# Varying a minibinder against an ArsC family protein

The target is an ArsC family protein from Aerococcus christensenii.

Target sequence: MYGIKRCSTSSKGEKALKEAGIPYEFVDIRTISPSVEALRQALGRVDKIKKIVNTSGQIYRKEHLKDKLDQMSEEEVLDLLHQEGRLVKRPFITDGTMSTAGASEENLKFWIERGH

Starting binder: SWPEEYRRLAERLEELQREVQEVAEAGRSGRLSREEVRRRGSEIIREMYAVYDEFRRRAIRATDPAEREEALRILSRYRSGPSLRLIREVASQ

Modelled complex:
């Protein structure tokens, strides 16, 4: 699981996995970003690119990404997220073949059912 | 040994970052066609991702704190390097 300590959505993801008894490793997404393959897996599960993008941070605003994302190809977005993990919606959870971004009920249920 | 491996991989990464800049400049100056920039850029980006992923795996799994710290340092330098988006933007014009 990629996230930030003291982030409420990352903590929500950790709590859900711990309560389900699912083992996981925590990775600080500010220092280590997900692989492009893992990011592509998460992108393939959503209908809009911005659903895996953290739109509430300073980087999103300062880079004017609200206007730019609609004009970027999927490959360009994946490059951006891979180079700046803080733009990835947290928690980012992967097992190598499946990946999700964000702490939605649907995402957390997916990992709980997959883990058991 | 991991010190020698990390030195070689870090040197390769720096070389790839220089190639990104060179390909982007060649595209802007017209020395390479848009298609050639896209093709060569994709090859460079793919190799950079492979090197990044090796350091990512090492940073997560290393039991030696010195090895882990060095992997994190190299990943930090990668993040502050040339934007991969630059090549794709030039190729898409």
């Amino acid at each position: 699981m990629y996230g930030i300590k003291r982030c409420s959505t990352s903590s929500k993801g950790e709590k859900a996995l711990k309560e389900a008894g699912i083992p996981y490793e925590f990775v600080d997404i500010r220092t280590i970003s997900p692989s492009v393959e893992a990011l592509r897996q998460a992108l393939g599960r959503v209908d809009k690119i911005k659903k895996i993008v953290n739109t509430s941070g300073q980087i999103y605003r300062k880079e004017h990404l609200k206007d730019k994302l609609d004009q970027m190809s999927e490959e360009e977005v994946l490059d951006l997220l891979h180079q700046e993990g803080r733009l990835v919606k947290r928690p980012f959870i992967t097992d190598g073949t499946m990946s999700t971004a964000g702490a939605s009920e649907e995402n957390l249920k997916f990992w709980i059912e997959r883990g058991h | 040994s991991w010190p020698e491996e990390y030195r070689r991989l870090a040197e390769r990464l720096e070389e790839l970052q220089r190639e990104v800049q060179e390909v982007a400049e060649a595209g802007r100056s017209g020395r390479l066609s848009r298609e050639e920039v896209r093709r060569r850029g994709s090859e460079i980006i793919r190799e950079m991702y492979a090197v990044y992923d090796e350091f990512r795996r090492r940073a997560i799994r290393a039991t030696d704190p010195a090895e882990r710290e060095e992997a994190l340092r190299i990943l930090s330098r990668y993040r502050s390097g040339p934007s991969l988006r630059l090549i794709r933007e030039v190729a898409s014009q």

All structures and binding outcomes here are model predictions, so experiments might show something different.

## Around target Tyr2 and Glu76

The R56Q+L84V candidate is built from the starting binder, our first reference, and is predicted to be much the stronger binder. On binder helix 2, Arg56 lies against target Ile32, whereas the shorter, neutral Gln56 hydrogen bonds to target Tyr2. Binder Leu75 now reaches Ile32.

On helix 4, Val84 keeps leucine's contact with target Asp79 but loses target Gln83, and binder Arg88 stops packing against target Glu75. The new hydrogen bond may outweigh these losses, though neither mutation is tested alone. This candidate becomes the reference.

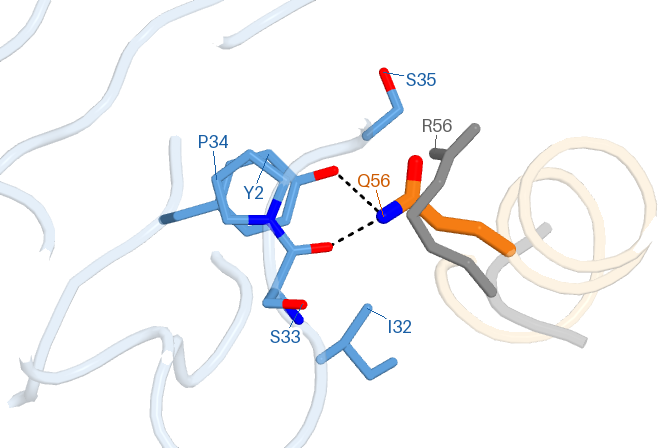
R56Q, with the old side chain in gray, the new one in orange, and target Tyr2, Ile32 and their neighbors in blue. In every panel, a dashed line is a polar contact in that particular model; the text counts only contacts that most of the models share.

R61I+R88A yields a binder predicted to grip the target far less firmly than the reference, which stays in place. Binder Arg61 has no steady partner, while Arg88 touches target Glu76. Removing positive charge near that acidic residue may hurt, but the candidate has no reliable bound structure to check.

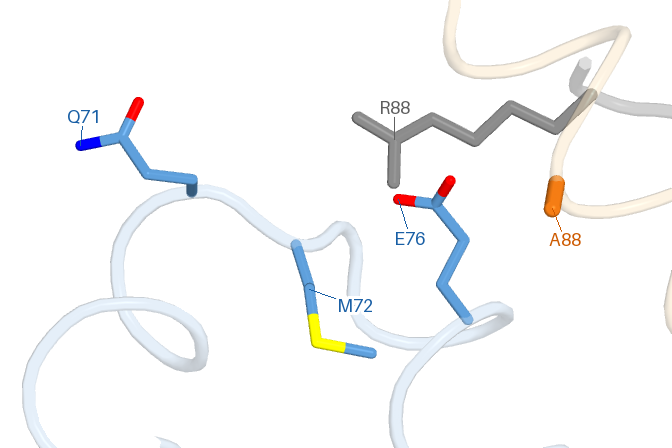
R88A laid onto the reference pose, near target Gln71, Met72 and Glu76.

## The surface from target Ile32 to His82

For Y49R+L75V, predicted binding deteriorates sharply, and both mutations are dropped. Binder Tyr49 rests against target Val36, Asp79 and His82 and hydrogen bonds to Asp79, while binder Leu75 covers target Ile32. The new contacts are uncertain, but arginine may be a poor substitute for a flat ring, and valine may fall short of Ile32.

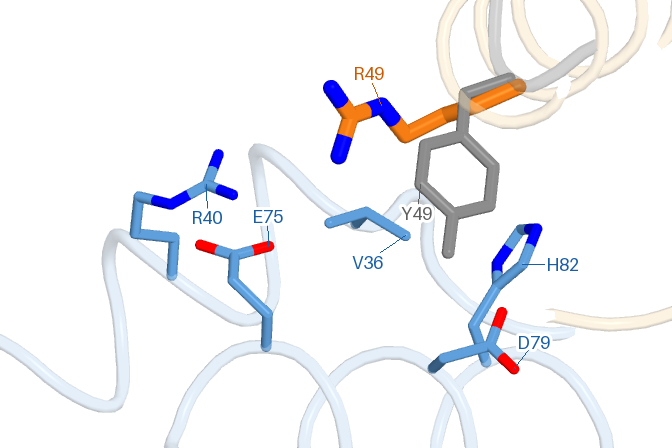
Y49R laid onto the reference pose, with target Val36, Arg40, Asp79 and His82.

Built from the same reference, Y49L+R88M is predicted to be much the weaker binder, with no clear placement on the target. Leucine lacks the hydroxyl that binder Tyr49 offers target Asp79, and methionine removes the charge beside target Glu76. Hydrophobic bulk alone seems insufficient at one or both positions.

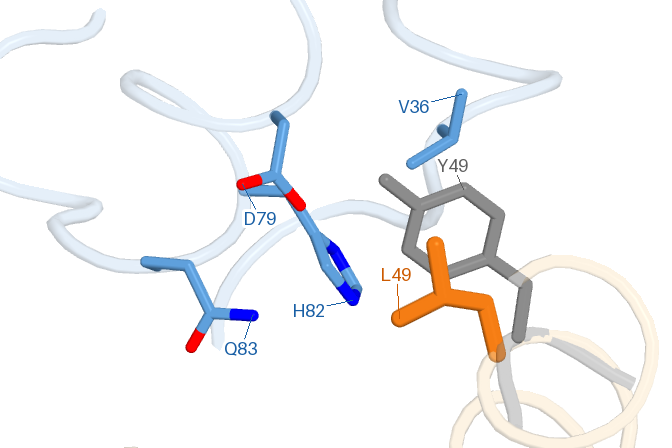
Y49L laid onto the reference pose, with target Val36, Asp79, His82 and Gln83.

A59V+L72H gives a far looser predicted grip and is set aside. Neither binder position steadily touches the target in the reference. Afterward, Val59 still has no partner, His72 meets target Ile32, and binder Val84 gains target Gln83. These added contacts do not explain the loss, though a polar ring may sit poorly against isoleucine.

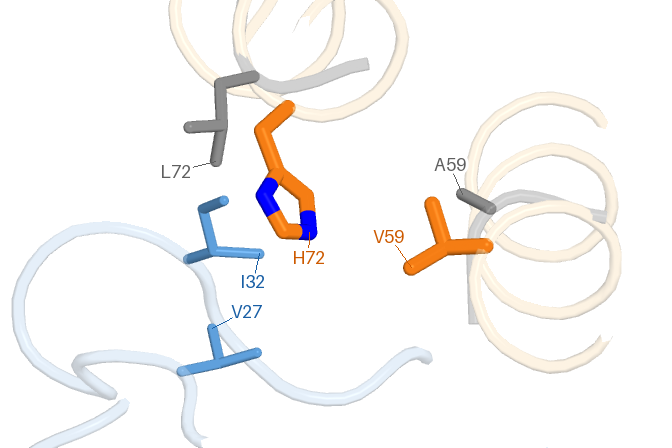
A59V+L72H beside target Val27 and Ile32, with the old binder laid onto the new pose.

With I60S+R85M, binding is expected to fall steeply, so the reference stands. Neither binder Ile60 nor Arg85 has a persistent target contact in this reference, and the candidate cannot be placed reliably. The contacts leave this result unexplained.

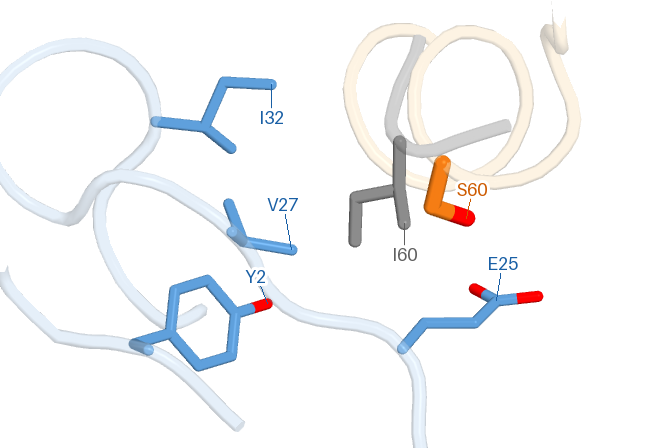
I60S laid onto the reference pose, near target Tyr2, Glu25, Val27 and Ile32.

## Along the target's Ser33 loop

The Y52F+R61E candidate is predicted to be a much weaker binder than the reference. Binder Tyr52 hydrogen bonds to the backbone of target Ser33 and leans on target Ser35 and His82, while binder Arg61 has no steady contact. Phenylalanine keeps the ring but cannot make that bond. This is a plausible cost, although the new geometry is uncertain and the charge reversal at 61 could also matter.

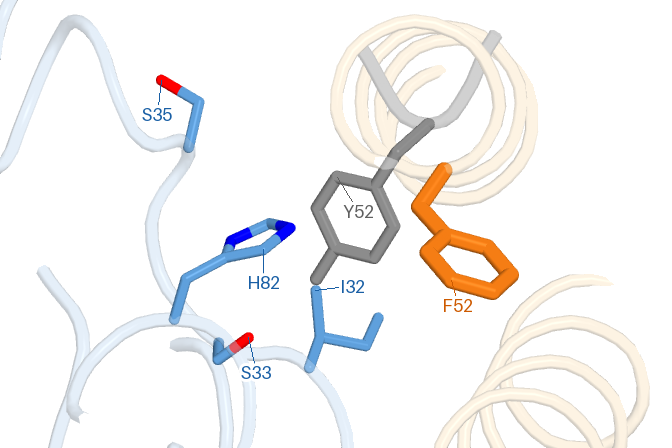
Y52F laid onto the reference pose, with target Ile32, Ser33, Ser35 and His82.

Q56Y+R88K produces a binder expected to hold on far less firmly, with no dependable bound arrangement. In the reference, Gln56 bonds to target Tyr2 and Arg88 meets target Glu76. Tyrosine may not reproduce glutamine's bonding geometry, and lysine keeps the charge but lacks arginine's broad, flat tip.

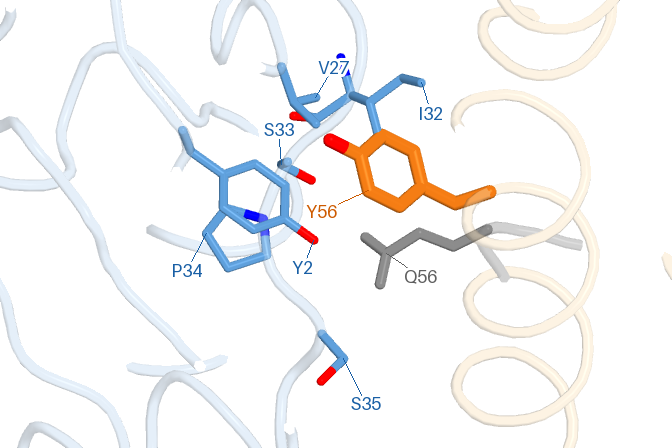
Q56Y laid onto the reference pose, near target Tyr2, Val27 and Ile32 through Ser35.

For D53N+Y78V, computed binding worsens greatly, leaving the binder's position unresolved. In the reference, Asp53 touches target Ser35 and Tyr78 has no lasting target contact. Asparagine preserves aspartate's size but removes its charge, while the small, branched valine might unsettle helix 3. Either could be responsible.

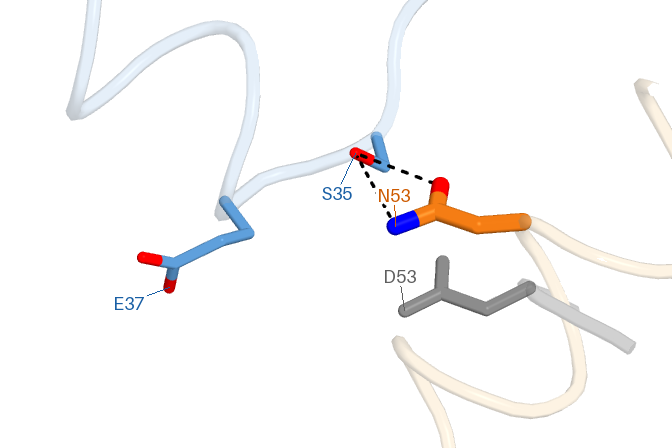
D53N with target Ser35 and Glu37.

Made from the unchanged reference, D53G+L72M is also predicted to be much the weaker binder. Glycine removes the side chain that meets target Ser35 and may loosen helix 2. Binder Leu72 has no steady contact to lose, and the modelled complex is too uncertain to show what methionine does.

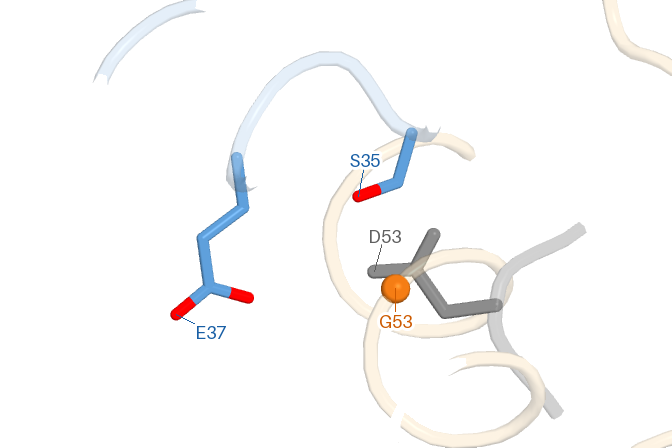
D53G with target Ser35 and Glu37.

Y52F+D53N leaves a far weaker predicted grip and no trustworthy placement. Both mutations look conservative, yet they remove the hydroxyl bonded to target Ser33 and the charge beside target Ser35. This suggests that matching the loop takes the appropriate polar groups as well as shape.

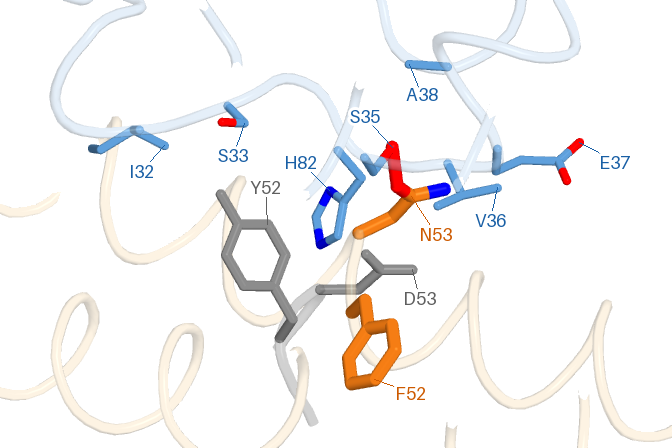
Y52F+D53N with target Ser33, Ser35, Glu37 and His82.

With D53T+Q56L, binding is expected to decline heavily, and the reference again stays. Threonine replaces the aspartate beside target Ser35 with a residue less suited to helices, and leucine cannot make glutamine's hydrogen bond to target Tyr2. Both may contribute, though the new contacts cannot be assigned.

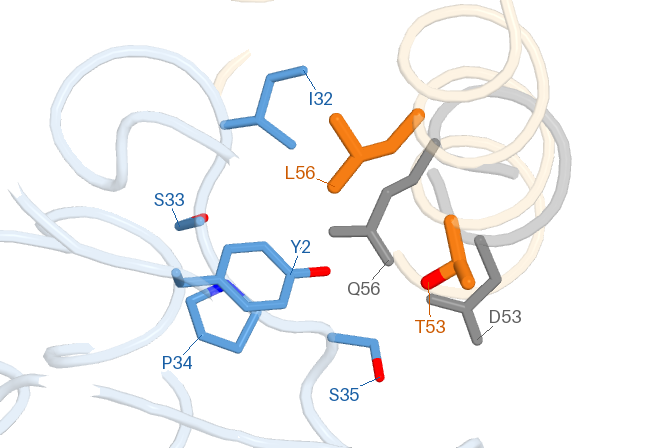
D53T+Q56L laid onto the reference pose, with target Tyr2 and Ile32 through Ser35.

## The flanks at binder positions 60 and 84

The I60L+Y78H candidate is predicted to be neither clearly stronger nor weaker than the reference, and is not carried forward. Neither original residue has a steady target contact. Binder Leu60 now touches target Asp95, while His78 remains unengaged. The pair appears tolerated, but the added contact brings no evident benefit.

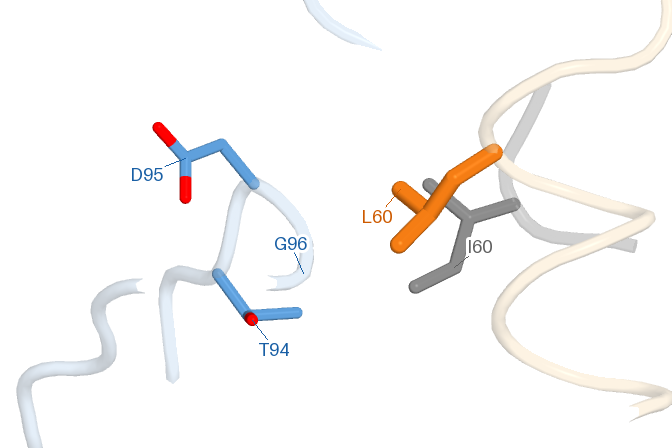
I60L near target Thr94, Asp95 and Gly96, with the old binder laid onto the new pose.

E15R+V84L yields a binder predicted to grip more firmly, and it becomes the reference. Binder Val84 touches only target Asp79, whereas the restored leucine also reaches target Glu75 and Glu76, plausibly lying along their carbon stems. Position 15, on binder helix 1, has no steady contact before or after. Broader packing is a reasonable explanation, but the charge change may contribute too.

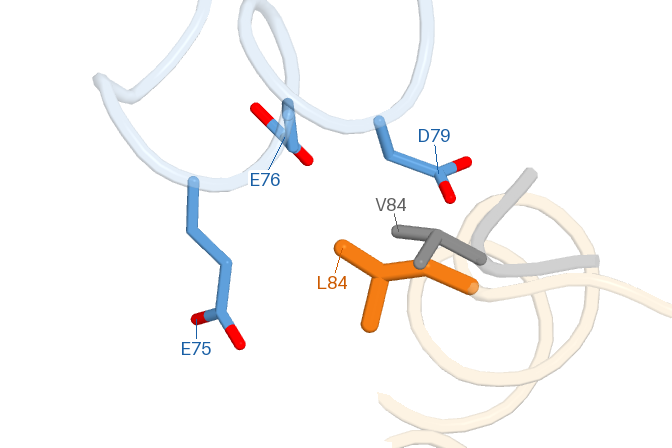
V84L with target Glu75, Glu76 and Asp79.

## The binding face of helix 2

For D53P+Q56T, predicted binding drops far below the new reference, with no well-defined complex. Binder Asp53 only grazes target Ser35 here, while Gln56 bonds to target Tyr2 and touches Ile32. Proline probably disrupts the helix, and threonine may be too short to replace glutamine.

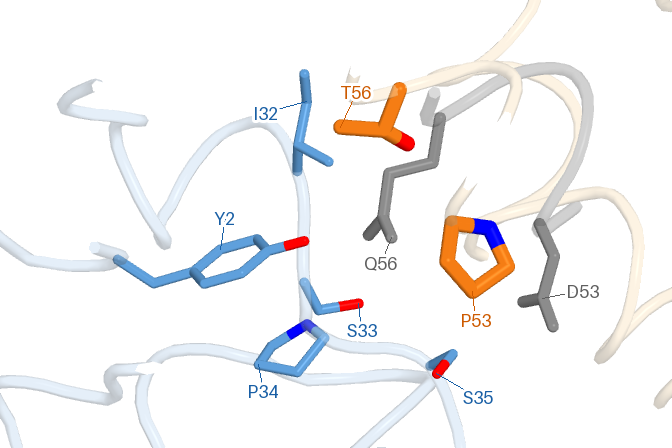
D53P+Q56T with target Tyr2 and Ile32 through Ser35.

Built from that same reference, Y52K+L75A is predicted to be much the weaker binder. Binder Tyr52 hydrogen bonds to target Ser33, including its backbone, and rests on target His82, while binder Leu75 covers target Ile32. The candidate's placement is unclear, but losing both the ring and the leucine's bulk probably strips away useful packing.

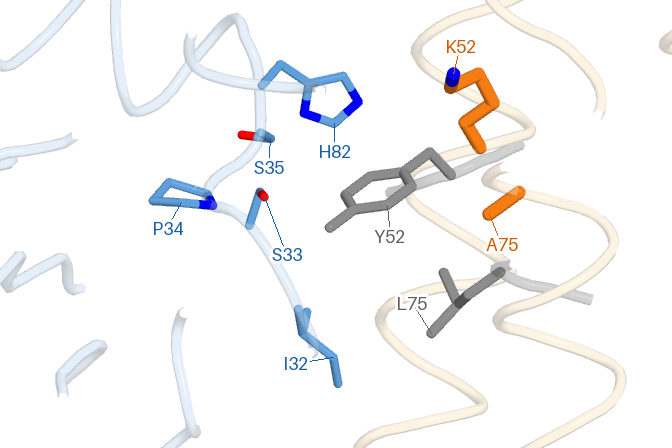
Y52K+L75A with target Ile32 through Ser35 and His82.

Y52Q+D53H gives a much looser computed hold, without a convincing bound structure. Glutamine can hydrogen bond, but lacks the ring that lets binder Tyr52 span target Ser33 and His82. Histidine adds bulk where binder Asp53 just brushes target Ser35. Either change could spoil the fit.

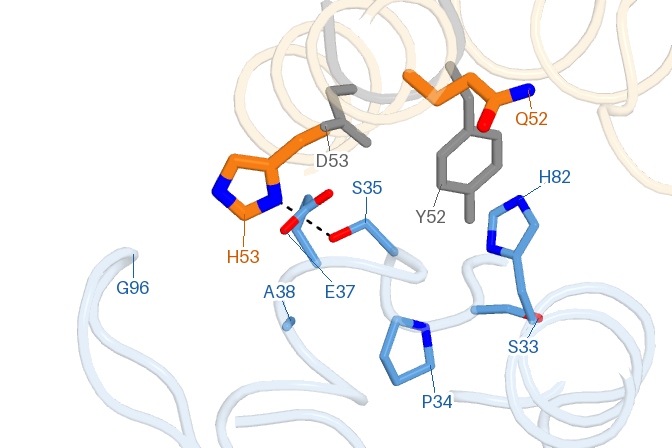
Y52Q+D53H with target Ser33, Ser35, Glu37 and His82.

With Y49R+L84V, binding is expected to deteriorate severely, and the new contacts are unresolved. Arginine could in principle pair with target Asp79, but may not replace binder Tyr49's packing against target Val36 and His82. Valine also shortens the side chain that reaches target Glu75 and Glu76.

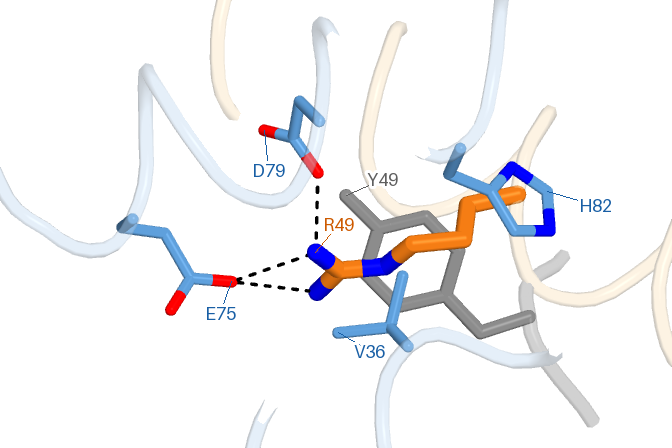
Y49R with target Val36, Glu75, Asp79 and His82.

The Y52S+I60Y candidate is predicted to bind far more weakly than the reference and is discarded. Serine is probably too short to link target Ser33 and His82 as binder Tyr52 does. Binder Ile60 touches target Val27 in this reference, and tyrosine might crowd that spot, though no reliable structure confirms it.

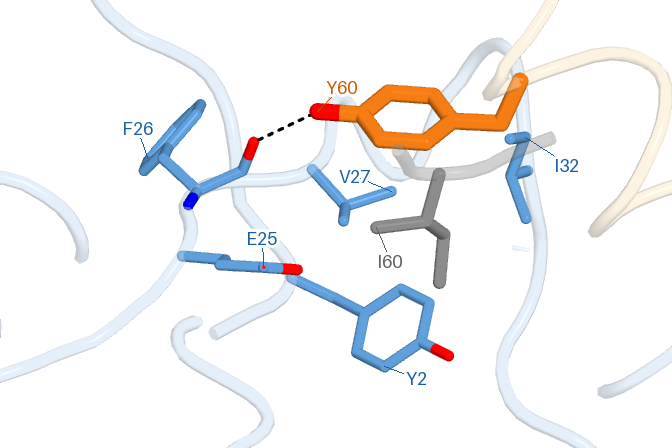
I60Y with target Tyr2, Glu25, Phe26, Val27 and Ile32.

## The interface as a whole

The best design in the series is the E15R+V84L candidate, which also carries R56Q: SWPEEYRRLAERLERLQREVQEVAEAGRSGRLSREEVRRRGSEIIREMYAVYDEFQRRAIRATDPAEREEALRILSRYRSGPSLRLIREVASQ

With leucine back at 84, it differs from the start only by E15R+R56Q. Its predicted binding is far better than the start's, and its interface is modelled with confidence.

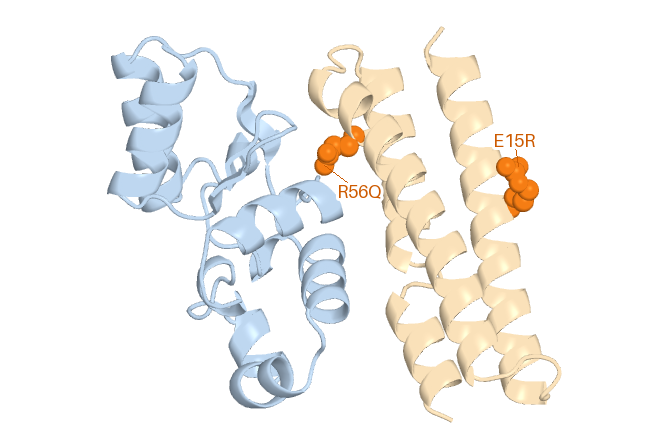
The final complex, with the target in pale blue, the binder in pale orange, and the side chains changed by E15R+R56Q as orange spheres.

The predictions favor a helix 2 that combines packing with hydrogen bonds. Binder Tyr49 sets its ring against target Val36 and His82 and bonds to Asp79. Binder Tyr52 links target Ser33 and His82, and the amide side chain of binder Gln56 bonds to target Tyr2 while lying against Ile32.

Around this center, they favor aliphatic side chains: binder Ile60 at target Val27, Leu75 at target Ile32, and Leu84 along target Glu75, Glu76 and Asp79. A positive Arg88 on the binder forms salt bridges with those same glutamates. Binder Arg61, Tyr78 and Arg79 complete the interface at target Glu25, His82 and the Thr31 backbone, respectively.

Because the mutations come in pairs, each single-position preference is an inference. Still, every candidate that replaces binder Tyr49, Tyr52, Asp53, Gln56, Leu72, Leu75 or Arg88 fares far worse, even though Asp53 and Leu72 make little or no steady contact. The predictions favor keeping these residues, and avoiding lost tyrosine hydroxyls, shortened hydrophobic contacts, and glycine or proline in the binding face of helix 2.